Student: How does a binder cover a surface where oily side chains lie beside acidic ones, without stripping the charges of their partners? The target is the transcriptional repressor SdpR from Coriobacteriales, and the binder is a nanobody, numbered sequentially rather than by an antibody scheme.

Target: MVGDGFKALSDPTRRRILELLGERDMTAGEIGEHFLQNKATLSHHLEVLREAGLVEAERRGRNVLYRLDTTVLQGLISWFLGLTETEASDEG

Starting binder: QLQLVESGGGLVQAGGSLRLSCTASGSGYAMGWFRQGPGKEREFVAVIIVGRGTAYYVDSVKGRFTISRDNAKNTLYLQMNSLKSEDTAVYYCAASLGLFAPFAYWGKGTRVTVSS

A model of the two together, with the target as the first chain:
């Protein structure tokens, strides 16, 4: 059975959102500046990520601040390094 | 293409310190240090996410090594304290252009030898 994390990571928009949040915490508005999709579509992606436990949301007045969970970030880094260790031939 | 040049390697006594530098022609999404000891496979040492500044380390160097970056100079550092003979290796600077991208850019390495 594929976990919610794998399904959430299958979409390139959601992977890009995680990449942006890896650089810093962002509001939904700031995230939206990187995409041409409408707000409803972006909100759906963010909710999928939040439900999968990949991002946290915190209300700051009228805005919602999103960030990667510390544990998730550590897990993504570990997975990332495992990909580097698994196949190094023919790189670059 | 991102180019990476390491420096700062040398011979140091156990318990000593050394700082490695990596000058880069630009920035990656993540930058890090790997090492290859005599007769061993290359292993991860430390990585920093450039935008956030968050660092991660292999367990064997936690508390002894510190990775950092000077954004203005495009220079990555590895401060190595309390060095041990098992830290003897060629140290490589490496970069990735995305969270889900492999480390595809590598320097030629700088040798660190820790004598007892």
């Amino acid at each position: 059975m594929v976990g919610d994390g794998f399904k959430a990571l299958s979409d390139p928009t959601r992977r890009r959102i995680l990449e942006l949040l890896g650089e810093r915490d962002m509001t939904a508005g700031e995230i939206g500046e990187h995409f041409l999709q409408n707000k409803a579509t972006l909100s759906h992606h963010l909710e999928v990520l939040r439900e999968a436990g990949l991002v946290e949301a915190e209300r700051r007045g009228r805005n919602v601040l999103y960030r990667l969970d510390t544990t998730v970030l550590q897990g993504l880094i570990s997975w990332f390094l495992g990909l580097t260790e698994t196949e190094a031939s023919d790189e670059g | 293409q991102l180019q990476l040049v390491e420096s700062g390697g040398g011979l140091v006594q156990a318990g000593g310190s050394l700082r490695l530098s990596c000058t880069a022609s630009g920035s990656g999404y993540a930058m890090g240090w790997f090492r290859q000891g005599p007769g061993k496979e290359r292993e991860f040492v430390a990585v920093i996410i450039v935008g956030r500044g968050t660092a991660y380390y292999v367990d064997s160097v936690k508390g002894r090594f510190t990775i950092s970056r000077d954004n203005a100079k495009n220079t990555l550092y590895l401060q190595m304290n309390s060095l041990k003979s098992e830290d003897t290796a060629v140290y490589y600077c490496a970069a990735s252009l995305g969270l889900f991208a492999p480390f595809a850019y590598w320097g030629k390495g700088t040798r660190v030898t820790v004598s007892s």

Tutor: Every structure and change in binding here is computed, not measured. At the start, binder Phe44, Ile49, Thr54, Tyr56 and Phe103 cover the target's helical stretch from Leu73 to Thr84. Binder Leu99 and Phe100 gather around target Leu18, while binder Tyr29 and Arg52 meet an acidic edge formed by target Glu19, Glu23 and Asp25. Each step is compared with the baseline, the best design so far.

Student: Is G51R/L99T predicted to strengthen or weaken binding?

Tutor: To weaken it. Binder Gly51 only grazes target Glu23, but Leu99 rests against target Leu18 and Glu19. The variant has no reliable pose, so I can only infer that the smaller, polar threonine may cover that patch poorly.

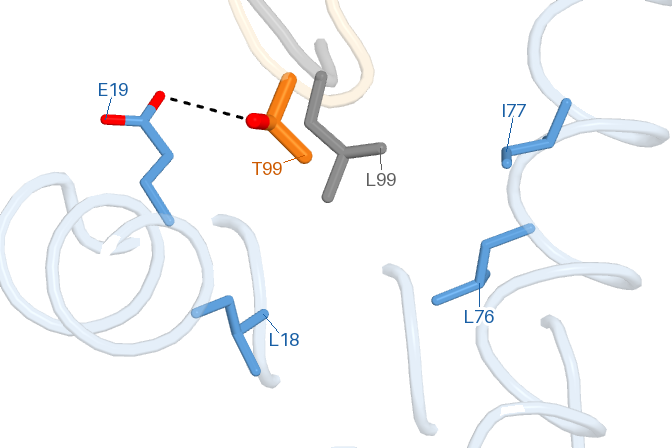
L99T is shown near target Leu18 and Glu19, with the old side chain gray, the new one orange and target residues blue. Here and below, any dashes link polar atoms that lie close in one sampled model; some don't hold up in repeat predictions, and the text doesn't count them.

Student: Is S96W/F100M better, worse or the same as the baseline?

Tutor: Worse, by prediction. Binder Ser96 has no steady contact, while Phe100 lies against target Leu9, Arg15 and Leu18. Flexible methionine may replace that ring badly, or tryptophan may crowd its neighbours; neither can be placed with confidence.

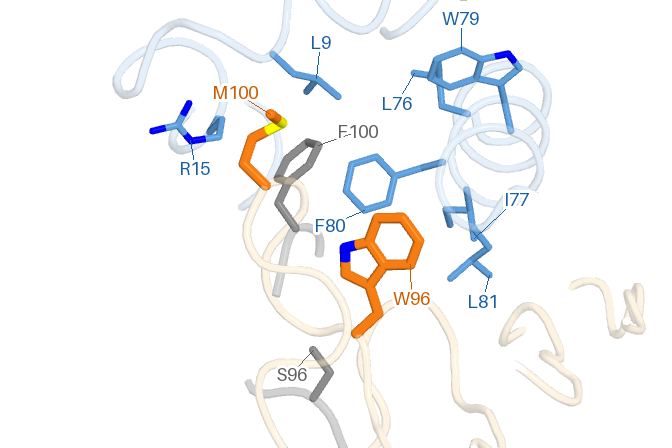
S96W/F100M is shown with target Leu9, Arg15 and Phe80.

Student: Rate V47L/G51Y: helps, hurts or neutral?

Tutor: It is predicted to hurt. Binder Val47 just brushes target Ile77, as Gly51 does target Glu23. Both replacements add bulk that may not fit, though no dependable pose shows this.

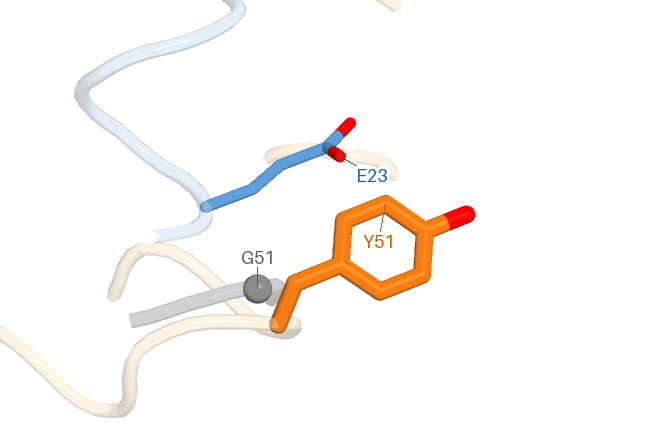
G51Y is shown beside target Glu23.

Student: Is Y29H/L99T an improvement or a regression?

Tutor: A predicted regression, with no clear binding mode. Binder Tyr29 lies against target Glu19 and Glu23 and hydrogen-bonds to the Glu19 backbone. Histidine may lack that reach, but Leu99's cover of target Leu18 is also at stake again.

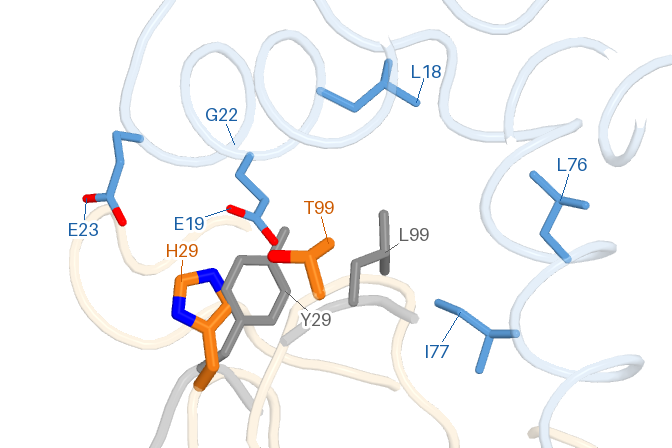
Y29H/L99T is shown with target Leu18, Glu19 and Glu23.

Student: Up, down or flat: binding after A30F/F103H?

Tutor: Down, as modelled. Binder Ala30 has no steady partner, while Phe103 covers target Leu81 and Thr84. Polar histidine plausibly suits that leucine less, and a ring at 30 may be too large, but the variant's placement is uncertain.

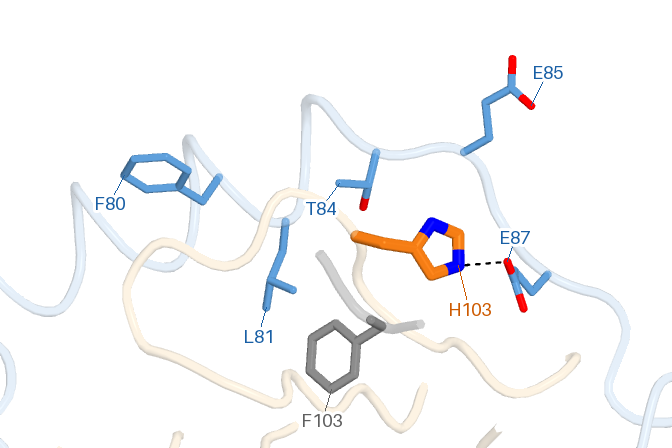
F103H is shown near target Leu81 and Thr84.

Student: Does Y29N/Y56I weaken the interaction?

Tutor: Yes, it is expected to. The binder gives up two rings, one against target Glu19 and Glu23, the other against target Gln74 and Ile77. Smaller side chains probably cover less, though the new contacts are unresolved.

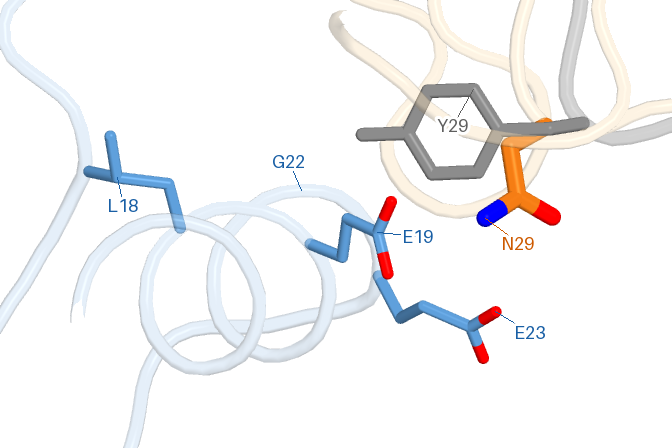
Y29N is shown with target Glu19, Gly22 and Glu23.

Student: Is Y29K/F103L predicted to strengthen or weaken binding?

Tutor: To weaken it, so the starting design remains the baseline. Lysine could in principle pair with the target glutamates beside binder Tyr29, and leucine stays oily where Phe103 meets target Leu81. Yet no trustworthy pose emerges, suggesting that shape matters as well as charge and oiliness.

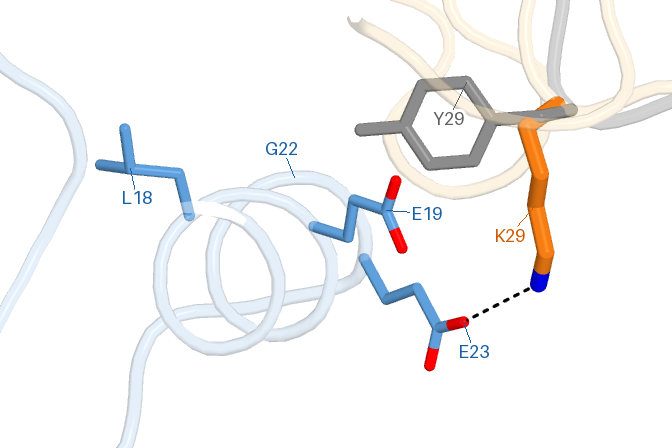
Y29K is shown near target Glu19 and Glu23.

Student: Is A30L/G51A better, worse or the same?

Tutor: Far better in the prediction, and it becomes the baseline. Binder Leu30 now grazes target Ile77, where alanine has no steady contact, and Ala51 settles against target Glu23, which glycine hardly reaches. These gains seem small for the effect. Alanine may also stiffen its loop, and leucine may fill a gap, but neither is tested alone.

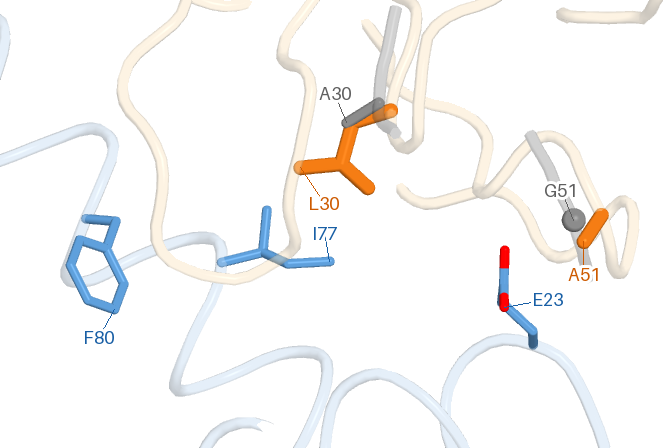
A30L/G51A is shown with target Glu23, Ile77 and Phe80.

Student: Does Y29W/Y56L help, hurt or do neither?

Tutor: It is predicted to help, and is carried forward. Binder Trp29 keeps tyrosine's packing, adds target Gly22, and hydrogen-bonds to target Glu23 instead of the Glu19 backbone. Binder Leu56 keeps target Ile77, trading Leu73 and Gln74 for Ser78, while binder Arg52 loses its packing against target Arg24. Tryptophan's broad ring and NH donor seem suited to the acidic edge, though the credit belongs to the pair.

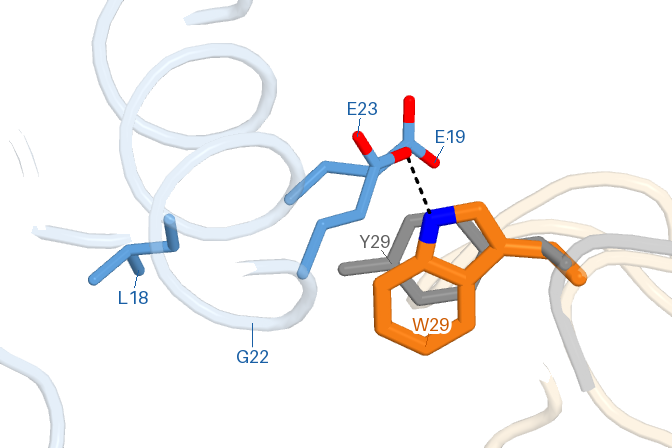
Y29W is shown with target Glu19, Gly22 and Glu23.

Student: Is R52N/F100Y an improvement or a regression?

Tutor: A large predicted regression, without a reliable pose. Binder Arg52 hydrogen-bonds to the backbone of target Leu21 and Gly22 and forms a salt bridge with Asp25; asparagine lacks its length and charge. Tyrosine also adds a hydroxyl where binder Phe100 meets target Leu9, Arg15, Leu18 and Phe80, a mostly oily patch. Either could be costly.

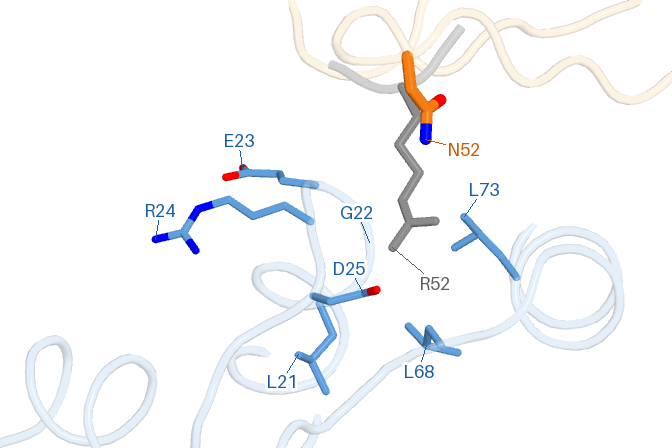
R52N is laid onto the earlier design's pose near target Leu21, Gly22 and Asp25.

Student: Is binding up, down or flat after G98H/L99F?

Tutor: Sharply down, as computed. Binder Gly98 skims target Glu19, and Leu99 by now nestles among target Leu18, Glu19, Leu73 and Ile77. Two new rings may overfill this space, although their positions are uncertain.

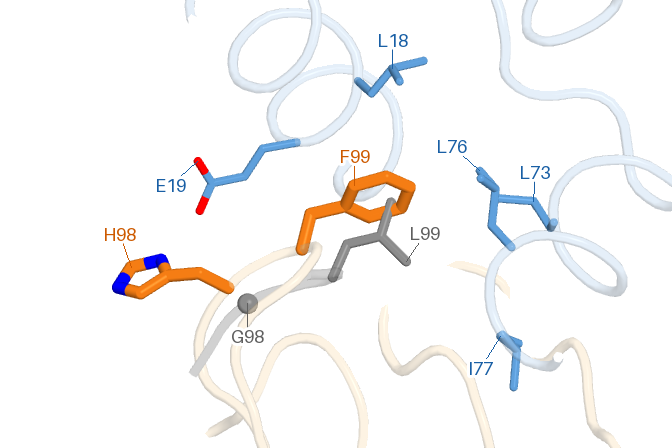
G98H/L99F is shown with target Leu18, Glu19, Leu73 and Ile77.

Student: Does L56R/P102F weaken the interaction?

Tutor: Yes, greatly, in the prediction. Binder Leu56 lies against target Ile77 and Ser78, and Pro102 grazes target Phe80. With no dependable pose, the possible causes are a charge on an oily patch and the loss of proline's rigidity.

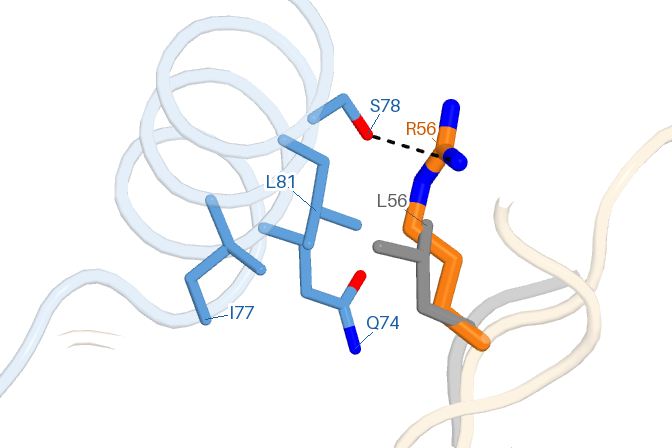
L56R is shown near target Gln74, Ile77 and Ser78.

Student: Should L30D/L56H strengthen or weaken binding?

Tutor: It is predicted to weaken it severely. Both binder leucines border target Ile77, Leu30 only lightly. Their replacements cannot be placed reliably, but burying polar groups there, especially charged aspartate, probably costs hydration with little return.

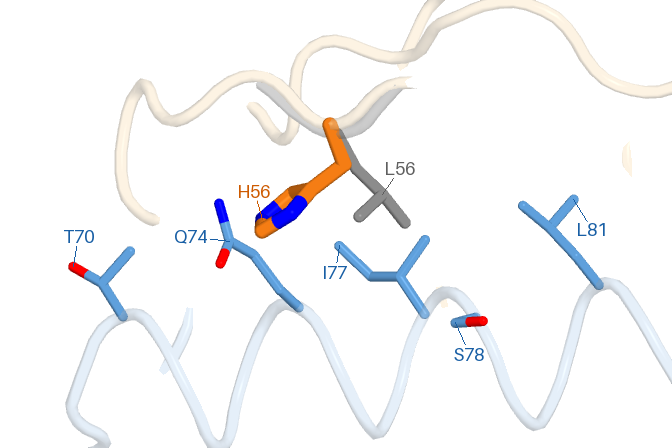
L56H is laid onto the earlier design's pose near target Ile77 and Ser78.

Student: Is L99I/A101L better, worse or the same?

Tutor: Far worse, as modelled. Binder Ile99 keeps target Glu19 and Ile77 and gains Leu76, but loses Leu18, Leu73 and its backbone hydrogen bond to Glu19. Binder Leu101 loses alanine's faint touch on target Phe80, while binder Phe100 gains target Glu19. Isoleucine branches nearer the backbone than leucine, which may spoil the fit, though the bulk at 101 could contribute.

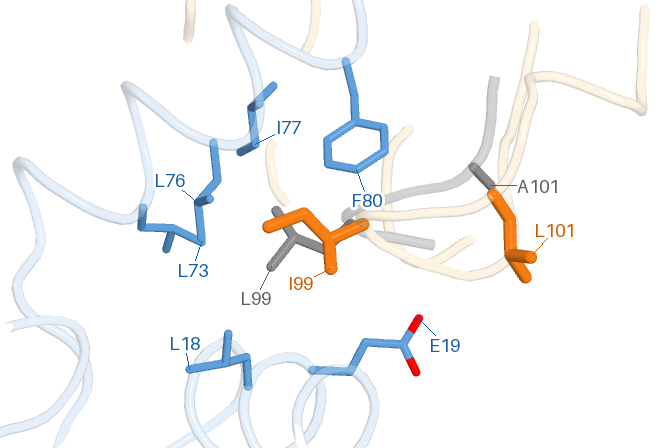
L99I/A101L is shown with target Leu18, Glu19, Leu76 and Phe80.

Student: Rate W29N/I49W: helps, hurts or neutral?

Tutor: It hurts predicted binding badly, leaving no clear pose. Asparagine probably cannot match binder Trp29's spread over target Glu19, Gly22 and Glu23. Tryptophan may also be too big where binder Ile49 fits against target Leu73 and Ile77.

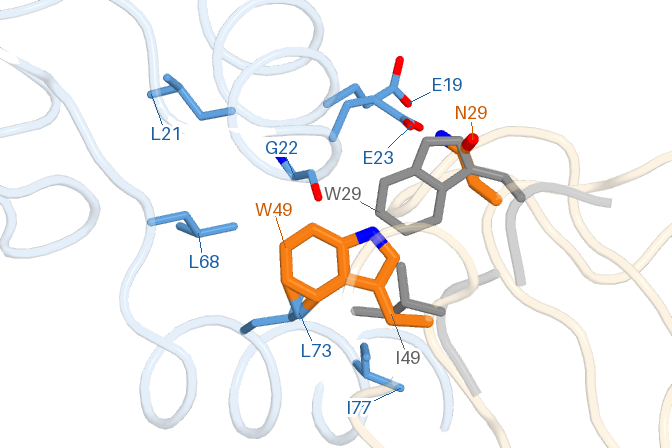
W29N/I49W is shown with target Glu19, Glu23, Leu73 and Ile77.

Student: Is I49H/R52S an improvement or a regression?

Tutor: A large computed regression. Binder His49 keeps target Leu73 but swaps Ile77 for Gly22. Binder Ser52 merely brushes target Gly22 and Leu73, without arginine's hydrogen bonds or salt bridge. The disturbance seems to spread: binder Trp29 loses target Gly22 and its bond to Glu23, and binder Leu99 loses target Leu18, although binder Thr54 gains target Leu73.

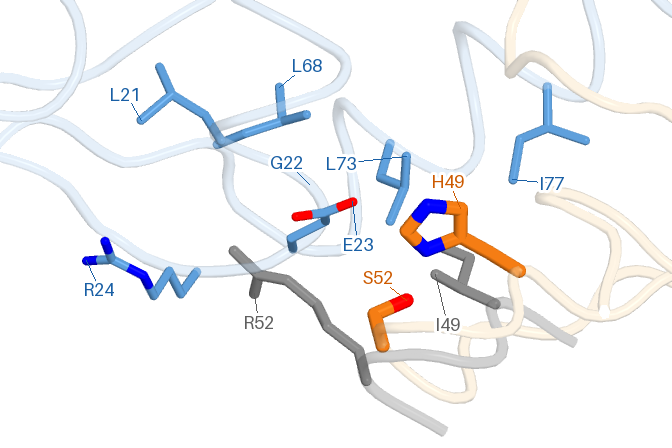
I49H/R52S is shown with target Gly22, Leu73 and Ile77.

Student: Up, down or flat after T54S/L56Y?

Tutor: Down, by prediction. Binder Ser54 loses threonine's light contact with target Thr70 and Gln74, and the restored Tyr56 meets target Gln74 and Ile77 rather than Ile77 and Ser78. This fits a preference for leucine at 56, but the missing methyl at 54 could equally explain it.

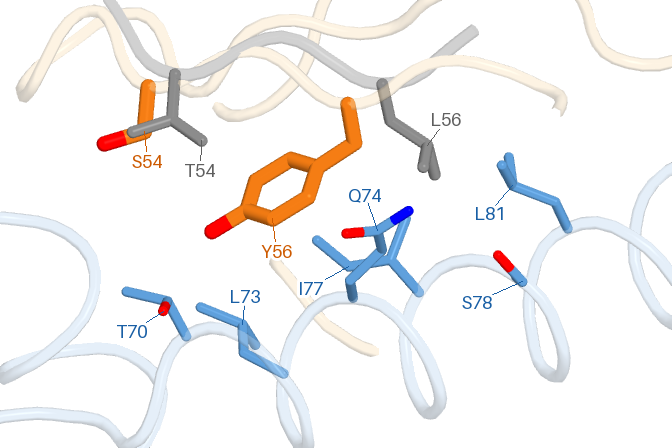
T54S/L56Y is shown with target Thr70, Gln74, Ile77 and Ser78.

Student: Does T54I/A101S weaken the interaction?

Tutor: No, it is predicted to tighten, and both changes are kept. Binder Ile54 rests against target Thr70 and Gln74, which threonine only skims, while Ser101 grazes target Phe80 just as alanine does. The contacts point to isoleucine's larger nonpolar surface, though nothing isolates it.

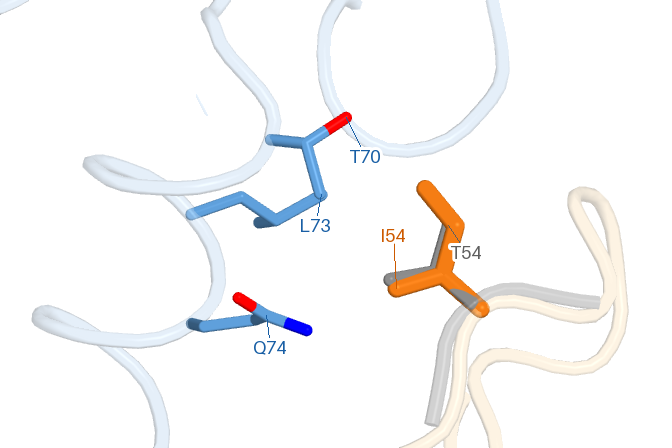
T54I is shown with target Thr70, Leu73 and Gln74.

Student: Which design is best overall?

Tutor: This one, carrying Y29W/A30L/G51A/T54I/Y56L/A101S. It is predicted to bind far better than the start, with a confidently modelled interface.

Final binder: QLQLVESGGGLVQAGGSLRLSCTASGSGWLMGWFRQGPGKEREFVAVIIVARGIALYVDSVKGRFTISRDNAKNTLYLQMNSLKSEDTAVYYCAASLGLFSPFAYWGKGTRVTVSS

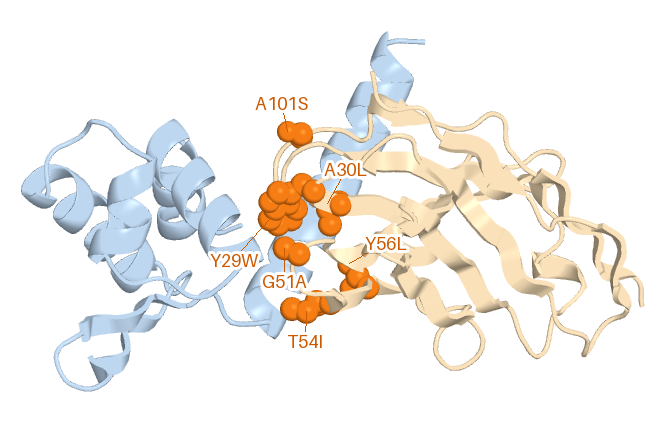
The whole final complex is shown with the target pale blue, the binder pale orange and side chains differing from the start as orange spheres.

Student: So what does this target want from a binder?

Tutor: At the acidic edge, the predictions favor side chains that both pack and donate hydrogen bonds: Trp29 against target Glu19, Gly22 and Glu23, and Arg52 reaching target Asp25 and the nearby backbone. Small Ala51 fits beside them.

On the oily face, they favor Leu99 bridging target Leu18, Leu73 and Ile77, Phe100 against target Leu9, Leu18 and Phe80, and Phe44 and Phe103 on target Leu81. Medium aliphatic side chains complete the cover: binder Leu30, Ile49 and Leu56 around target Ile77, and binder Ile54 against target Thr70 and Gln74.

Because the changes come in pairs, single-position lessons are tentative. Still, the predictions favor avoiding short residues at binder positions 29 and 52, bulky ones at 51, polar or charged ones around target Ile77, and any of the tried substitutes for binder Leu99, even isoleucine.